Designing a minibinder against a Variovorax PIN-family toxin

The target was a putative toxin-antitoxin system toxin component of the PIN family, from Variovorax.

Target sequence: MIEPLPLRRWVIDTNVLVSWVLRPPSVPGRAVDQAIDLGRLLFSKETHRELLSVIRRPKFDGYVPLDRRVAFLVRLDDLIDWVQPTRAIRACRDPKDDKFLEVAVHGNADALITGDADLLALHPFHDIPILAPDRFLFGLAPPGGASLVQEPTATYRTRPRKTAARTAKA

Starting binder sequence: SKEEAKKARKEFKAKVYKEAFEFIKKHGLTSRERLNLLVDVRLLLMPVMLNGGPEVMEKGYEKFLEILEEVKEKRKKQ

In silico complex, binder last:
Amino acid sequence: MIEPLPLRRWVIDTNVLVSWVLRPPSVPGRAVDQAIDLGRLLFSKETHRELLSVIRRPKFDGYVPLDRRVAFLVRLDDLIDWVQPTRAIRACRDPKDDKFLEVAVHGNADALITGDADLLALHPFHDIPILAPDRFLFGLAPPGGASLVQEPTATYRTRPRKTAARTAKA
Amino acid sequence: SKEEAKKARKEFKAKVYKEAFEFIKKHGLTSRERLNLLVDVRLLLMPVMLNGGPEVMEKGYEKFLEILEEVKEKRKKQ
């Protein structure tokens, strides 16, 4: 008898999760759907609080119905594995992004899924893959190139570089 | 035991969500009120789910009831 594959453990940055809510058929949205089909989402208190602060913002009211955001929160709750990082990690140009690495390392993540170029440049981090949504989604496609997942990659970024770190250069 | 604590946390979460959804239905909360309530519920559940025991759950439930009362009070002022 073939044992079922173990559930995977994913860290997904906030912008990718927000894209899932805003545009479910988008590449980031489809990547989240596939991640959820294959496993669970790792959160710390800090990464979860960031997501909640973003998802309730009134500026999204013109783009996504409140009921969809409610449904998202309900669906997400059953998928969370909580991680309590015990040591700080300082690797990102924007220190606010270090929390995703902390969750990934302390939670033994199978991957960190992000469109942030600064995080992607750290791949692999402590043997943890850091993957763009399209690389994650495409890498799970069946051999022979199913049309749904054969789109070009490399330009899909969900978060621009942080300006605070760049201005501090001066 | 650790198994009993994990089961208790899951049951607590299920209870709070069940009561939150019953409250939503009973009072006919708007979509904005639903979102705000569920965000507040999620925030109160974080310390419970991370490592909460009976005392943390009891305080979480007290906070939950306060949240529901605050929603009722805000609706009266509309």

All structures and binding outcomes described here were computed, and none was measured in an experiment.

1. The first variant combined N36D, R42Q, M46R and I67V. On binder helix 2, Asn36 hydrogen-bonded to target Arg56, Arg42 engaged target His48, Leu52, Leu73 and Asp77, and Met46 lay against target Lys45, His48 and Trp82; Ile67, on binder helix 3, had no steady contact. The variant was predicted to keep roughly the affinity of the parent sequence, the best design so far, and was not adopted. Asp36 formed a salt bridge with target Arg56, Gln42 gave up one with target Asp77, and Arg46 hydrogen-bonded to target His48, so gains and losses may have cancelled.

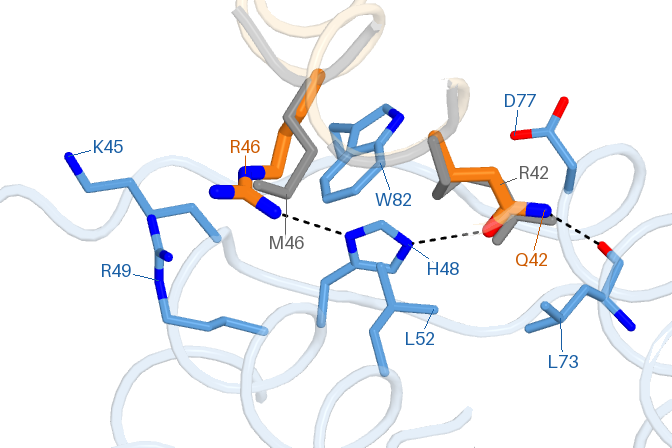
R42Q and M46R beside target His48, Asp77 and Trp82, with old side chains gray, new ones orange and target residues blue. These views use one predicted model apiece and draw its polar contacts as dashes; some don't hold up in repeat predictions, and the text doesn't count them.

2. K13E and F21V changed binder helix 1, where Lys13 formed a salt bridge with target Asp77 and Phe21 rested on target Val74. The variant showed reduced predicted binding. Neither new residue kept a steady contact. Glutamate probably suited the acidic patch poorly and valine was probably too short, though their effects were not separated.

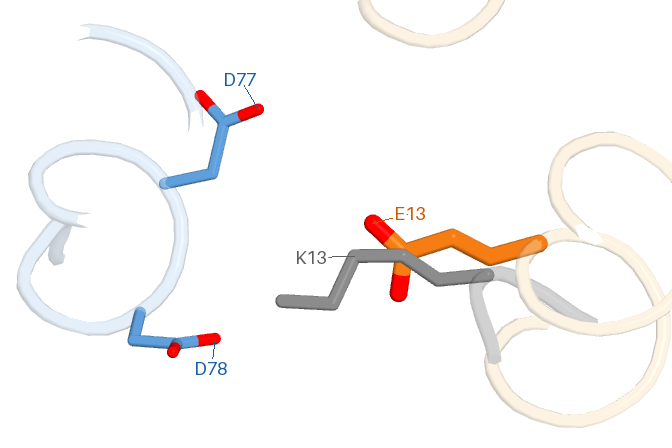
K13E beside target Asp77 and Asp78.

3. K13N, S31Y, R32F and L43V came together. Binder Lys13 paired with target Asp77; on helix 2, Ser31 hydrogen-bonded to target Asp67, Arg32 engaged target Asp61 and the Arg56 backbone, and Leu43 touched target Leu52. With these mutations, predicted binding weakened sharply. The binder could not be placed reliably, so the loss of its salt bridges was only one possible cause.

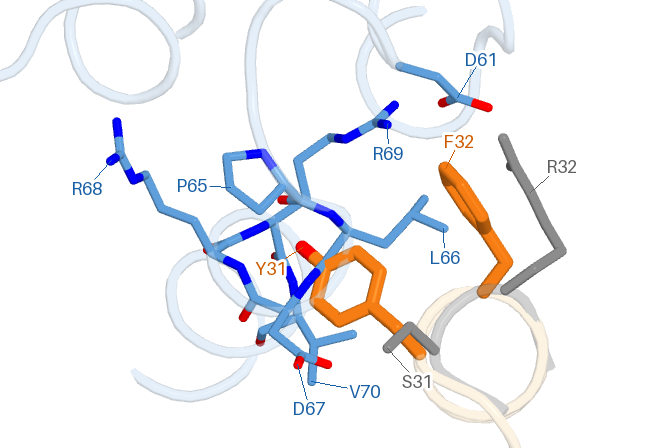
R32F and S31Y, laid onto the parent's pose, near target Asp61, Leu66 and Asp67.

4. The next variant carried K6E, D40E, R42N and R75K. Binder Asp40 paired with target Arg56, and Arg42 with target Asp77, while Lys6 and Arg75, on binder helices 1 and 3, had no lasting contacts. For this set, binding was expected to hold about level, and the parent sequence stayed. Glu40 preserved its salt bridge, whereas Asn42 touched only target Leu52. This suggested that arginine contributed less than its many contacts implied, unless the other mutations compensated.

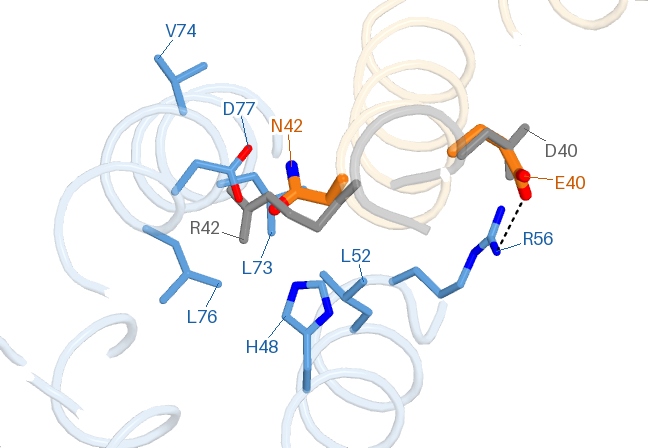
R42N and D40E beside target Leu52, Arg56 and Asp77.

5. M46R and M49T replaced two methionines, late in binder helix 2, that both leaned on target Trp82. Carrying them, the binder was predicted to bind far worse than the parent sequence, with no dependable bound structure. Since M46R had been tolerated in variant 1, suspicion fell on M49T, or on removing both nonpolar side chains from the tryptophan at once.

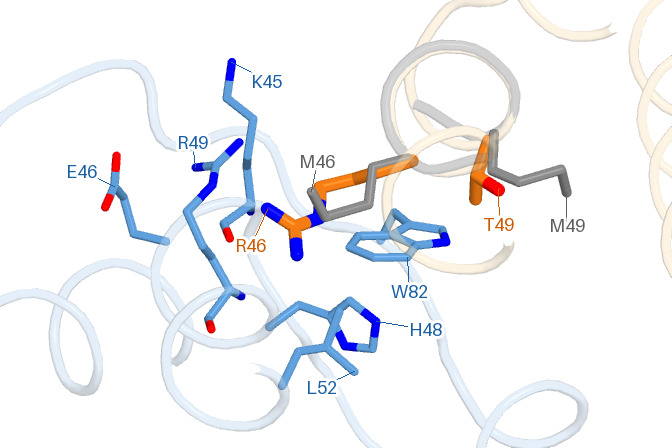
M46R and M49T, superimposed on the parent's pose, near target Lys45, His48 and Trp82.

6. K13H, S31H, L35W and M46Y were tried together. Leu35, on binder helix 2, nestled among target Arg56, Arg69 and Val70, while binder Lys13, Ser31 and Met46 met target Asp77, Asp67 and Trp82, respectively. The variant was predicted to lose much of its affinity. Tryptophan may have been too bulky for the leucine's site, but the structure was too uncertain to single out any mutation.

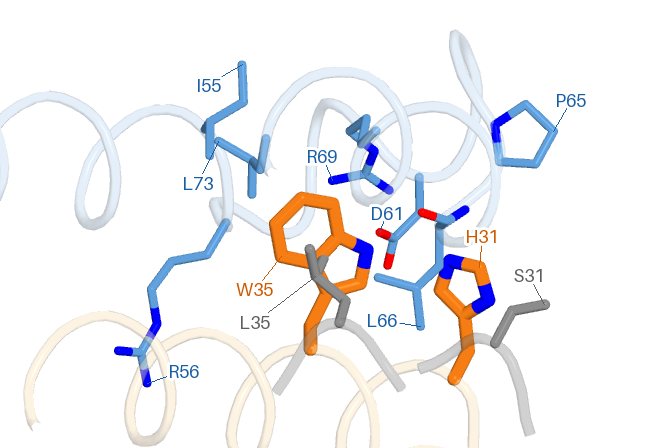
L35W and S31H near target Arg56, Leu66 and Arg69.

7. N36Y and L50R altered binder Asn36, which hydrogen-bonded to target Arg56, and Leu50, which lay on target Trp82 at the far end of helix 2. The variant showed greatly reduced binding in the prediction, and its placement was unreliable. Either a charge against the tryptophan or a bulky ring beside the target arginine could have been responsible.

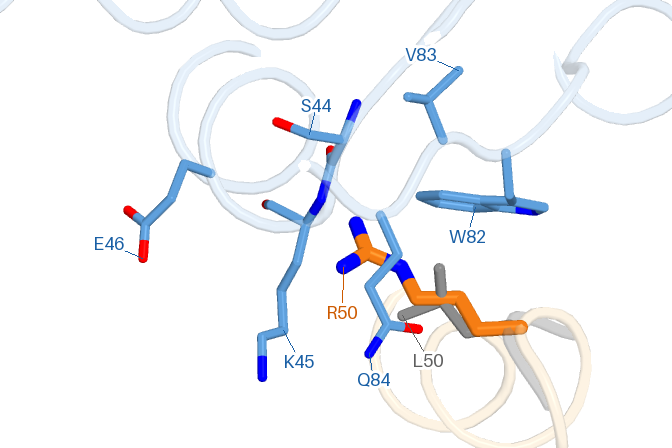
L50R, laid onto the parent's pose, near target Lys45, Trp82 and Gln84.

8. R42H was made alone, in the middle of binder helix 2. Arg42 had hydrogen-bonded to target His48 and the Leu73 backbone, touched target Leu52 and formed a salt bridge with target Asp77. With R42H, predicted binding improved, and this became the parent sequence. His42 gave up the salt bridge but kept the hydrogen bonds and added packing against target Leu73 and Leu76, while binder Lys13 gained a salt bridge to target Asp78. A compact polar ring probably suited this leucine-lined pocket better than a long, charged chain.

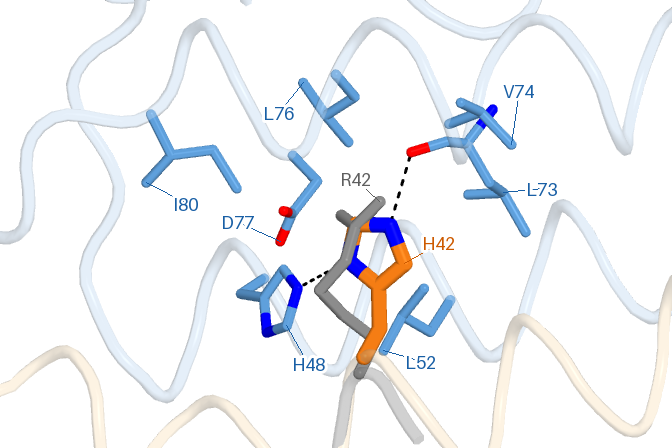
R42H among target His48, Leu52, Leu73, Leu76 and Asp77.

9. K13P changed the lysine on binder helix 1 that now paired with target Asp77 and Asp78 and hydrogen-bonded to the former's backbone. For K13P, binding was expected to fall steeply. Pro13 made no steady contact, and binder His42 and Leu38 lost touch with target His48 and Val70, respectively. Proline lacks the amide hydrogen a helix needs, so it probably distorted the binder as well as removing the charge.

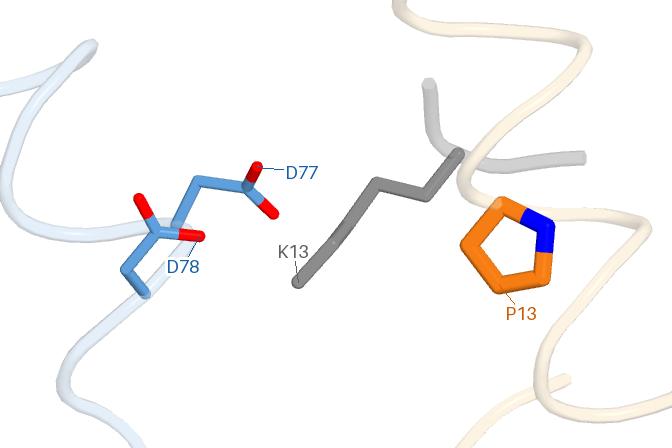
K13P beside target Asp77 and Asp78.

10. R32Y, L35K, M46Y and L50F spanned binder helix 2. Arg32 had paired with target Asp61, Leu35 had sat against target Arg56, Leu66, Arg69 and Val70, and Met46 and Leu50 had shared target Trp82. Carrying these mutations, the binder was modelled as binding far worse than the parent sequence. No trustworthy complex emerged, although a lost salt bridge and a lysine placed between target arginines were both plausible liabilities.

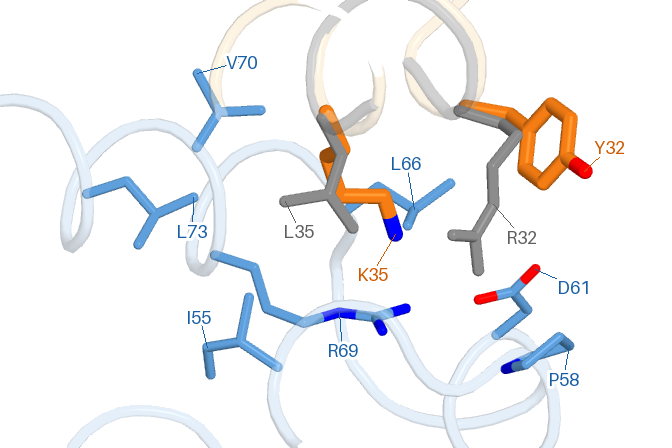
R32Y and L35K, superimposed on the parent's pose, near target Asp61, Leu66 and Arg69.

11. R32Y, R34H, V39D and L50Q also fell on binder helix 2. Arg32 and Arg34 had paired with target Asp61 and Asp67, Val39 had touched target Leu52 and Arg56, and Leu50 had met target Trp82 and Gln84. The variant was predicted to suffer a large loss of affinity, and its contacts could not be read reliably. Removing salt bridges or burying an aspartate against leucine could each have been costly.

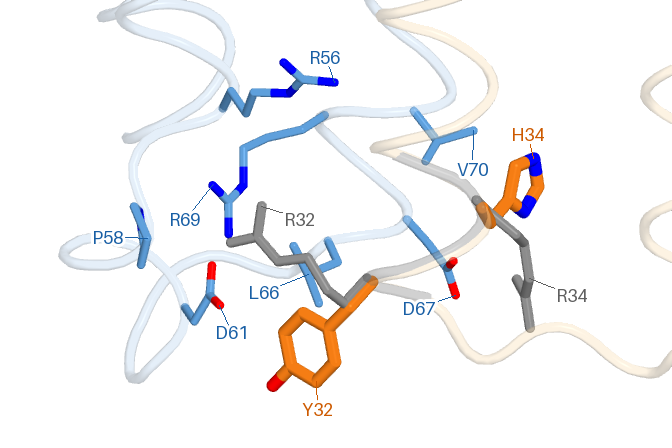
R32Y and R34H, laid onto the parent's pose, near target Arg56, Asp61 and Asp67.

12. S31G and L50M lay at opposite ends of binder helix 2, where Ser31 touched target Leu66 and hydrogen-bonded to target Asp67, and Leu50 rested on target Trp82 and Gln84. The variant showed improved predicted binding, and both mutations were carried forward. Gly31 only grazed target Leu66, Met50 kept the leucine's partners, and binder Leu38 picked up target Val74. The helix may have settled more comfortably, but the contacts did not clearly explain the gain or assign it to either mutation.

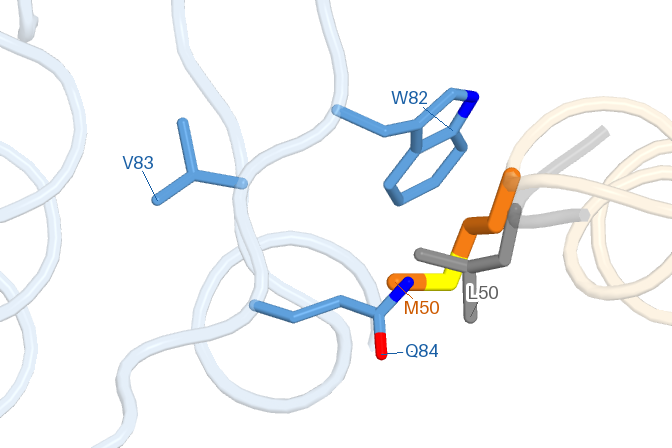
L50M beside target Trp82, Val83 and Gln84.

13. H27E, L38I, M46R and K77A followed. On binder helix 2, Leu38 touched target Val70, Leu73 and Val74, and Met46 touched target Lys45 and Trp82; His27 and Lys77, on binder helices 1 and 3, had no steady partners. With these mutations, predicted binding improved, and all four entered the parent sequence. Arg46 added packing and a hydrogen bond to target His48, despite the like charge of target Arg49 nearby. Ile38 no longer reached target Val70, and binder Lys13 lost its salt bridge to target Asp77. The new hydrogen bond may have helped, but no mutation was isolated.

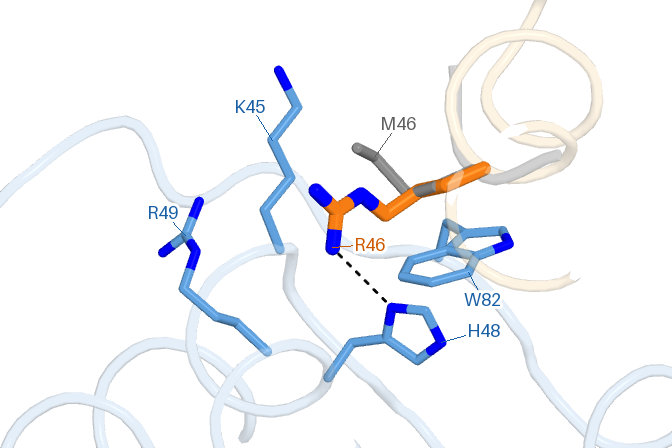
M46R beside target Lys45, His48, Arg49 and Trp82.

14. F12L and H42N changed Phe12, which made no steady target contact from binder helix 1, and binder His42, which filled the pocket between target His48, Leu52, Leu73, Leu76 and Asp77. For this pair, binding was expected to fall. Asn42 kept only target Leu52, suggesting that the smaller side chain left the pocket underfilled.

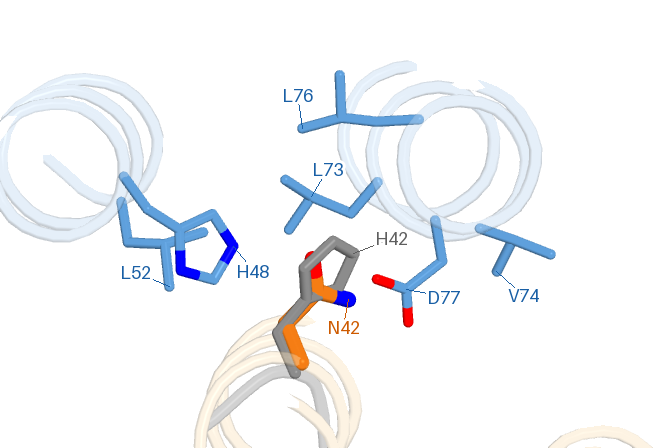
H42N beside target His48, Leu52 and Leu73.

15. H42N was then made alone, replacing the same binder histidine and its hydrogen bonds to target His48 and the Leu73 backbone. Carrying H42N, the binder was predicted to bind worse than the parent sequence. This time Asn42 made those hydrogen bonds, yet it packed only against target Leu52. The histidine's advantage therefore probably lay in the fit of its ring.

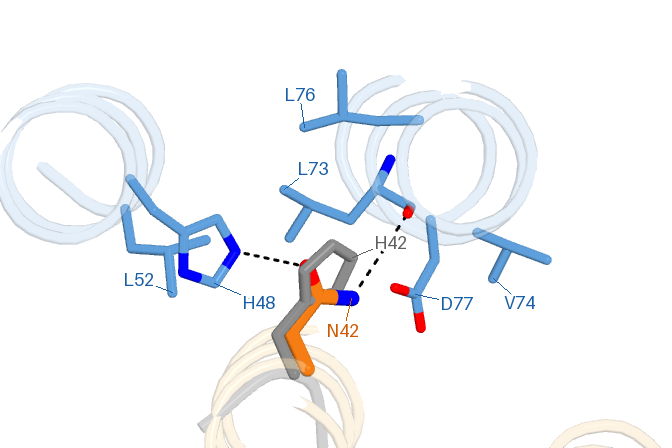
H42N among target His48, Leu52, Leu73 and Leu76.

16. H42V and M50Q altered binder His42, in the pocket beside target His48, and Met50, which lay against target Lys45, Trp82 and Gln84. The variant was predicted to lose affinity. Val42 merely brushed the pocket walls, and Gln50 kept only target Trp82. Valine is short and its side chain cannot hydrogen-bond, which probably mattered, though either mutation could have contributed.

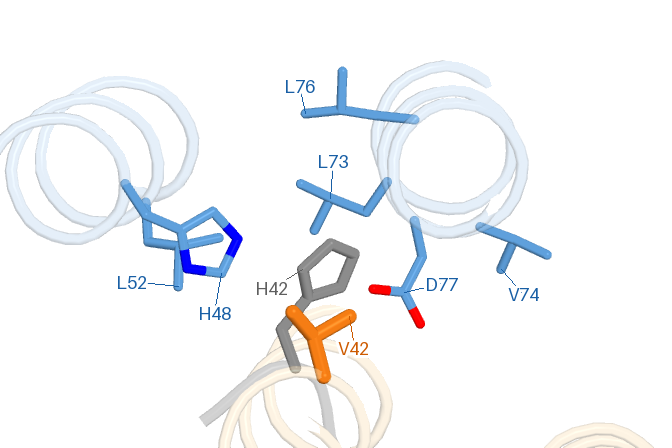
H42V beside target His48, Leu52, Leu73 and Asp77.

17. R32L and I38R changed binder Arg32, which engaged target Asp61, Leu66 and the Arg56 backbone, and Ile38, which sat on target Leu73 and Val74. The variant showed greatly reduced predicted binding. The binder moved to a different pose, with Leu32 against target Arg68, Ala71 and Phe72, and Arg38 hydrogen-bonded to the backbone of target Ile36. Losing a polar anchor while putting a charge on a nonpolar patch probably disfavored the original arrangement.

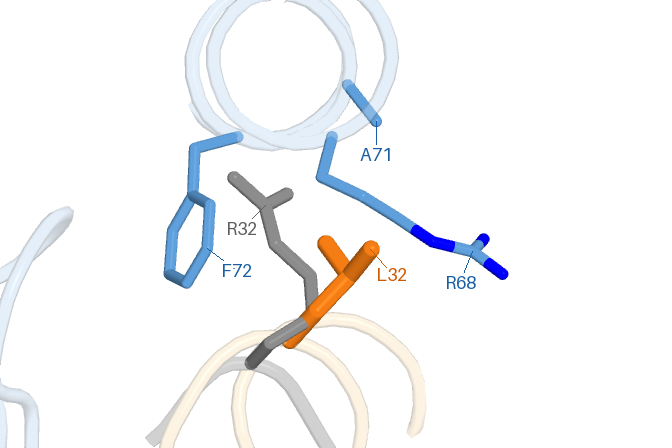
R32L, with the old binder laid onto the new pose, near target Arg68, Ala71 and Phe72.

The best design overall was variant 13, which carried H27E, S31G, L38I, R42H, M46R, L50M and K77A. It was predicted to bind far better than the starting design, with a confidently modelled interface.

Final binder sequence: SKEEAKKARKEFKAKVYKEAFEFIKKEGLTGRERLNLIVDVHLLLRPVMMNGGPEVMEKGYEKFLEILEEVKEKRKAQ

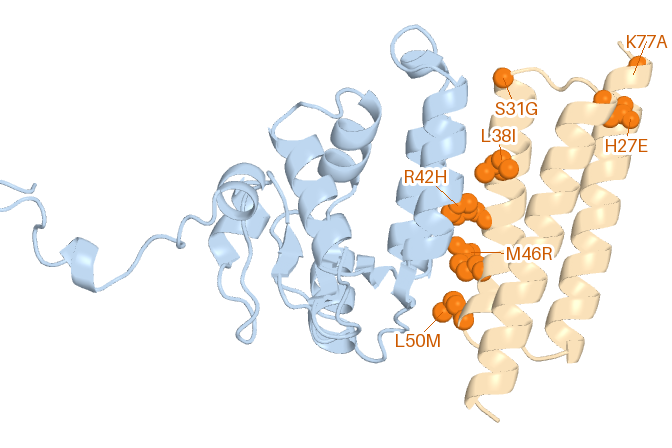
The whole final complex, with the target pale blue, the binder pale orange and the side chains that differ from the start as orange spheres.

The predictions favored an interface carried by binder helix 2, with histidine at position 42, where a ring could both hydrogen-bond and pack among the target's leucines. This was the only gain traced to a single mutation. Around it, the best design kept aliphatic side chains at binder positions 35, 38, 39 and 43, over target Leu52, Leu66, Val70, Leu73 and Val74. Binder Arg46 and Met50 covered target Trp82, though each arrived with other mutations.

At the edges, the predictions favored positive binder residues facing target aspartates: Arg32 opposite Asp61, Arg34 opposite Asp67, and Lys13 opposite Asp77 and Asp78, with binder Tyr17 and Phe21 adding aromatic packing on target Val74. Every variant that replaced binder Lys13 or Arg32 fared worse, although Arg32 was never changed alone. The clearest things to avoid were proline at binder position 13 and asparagine in place of His42. With less certainty, the combined mutations also argued against charges at binder positions 35, 38, 39 or 50, large aromatic rings at the start of helix 2, and replacing Met46 and Met49 with polar residues together.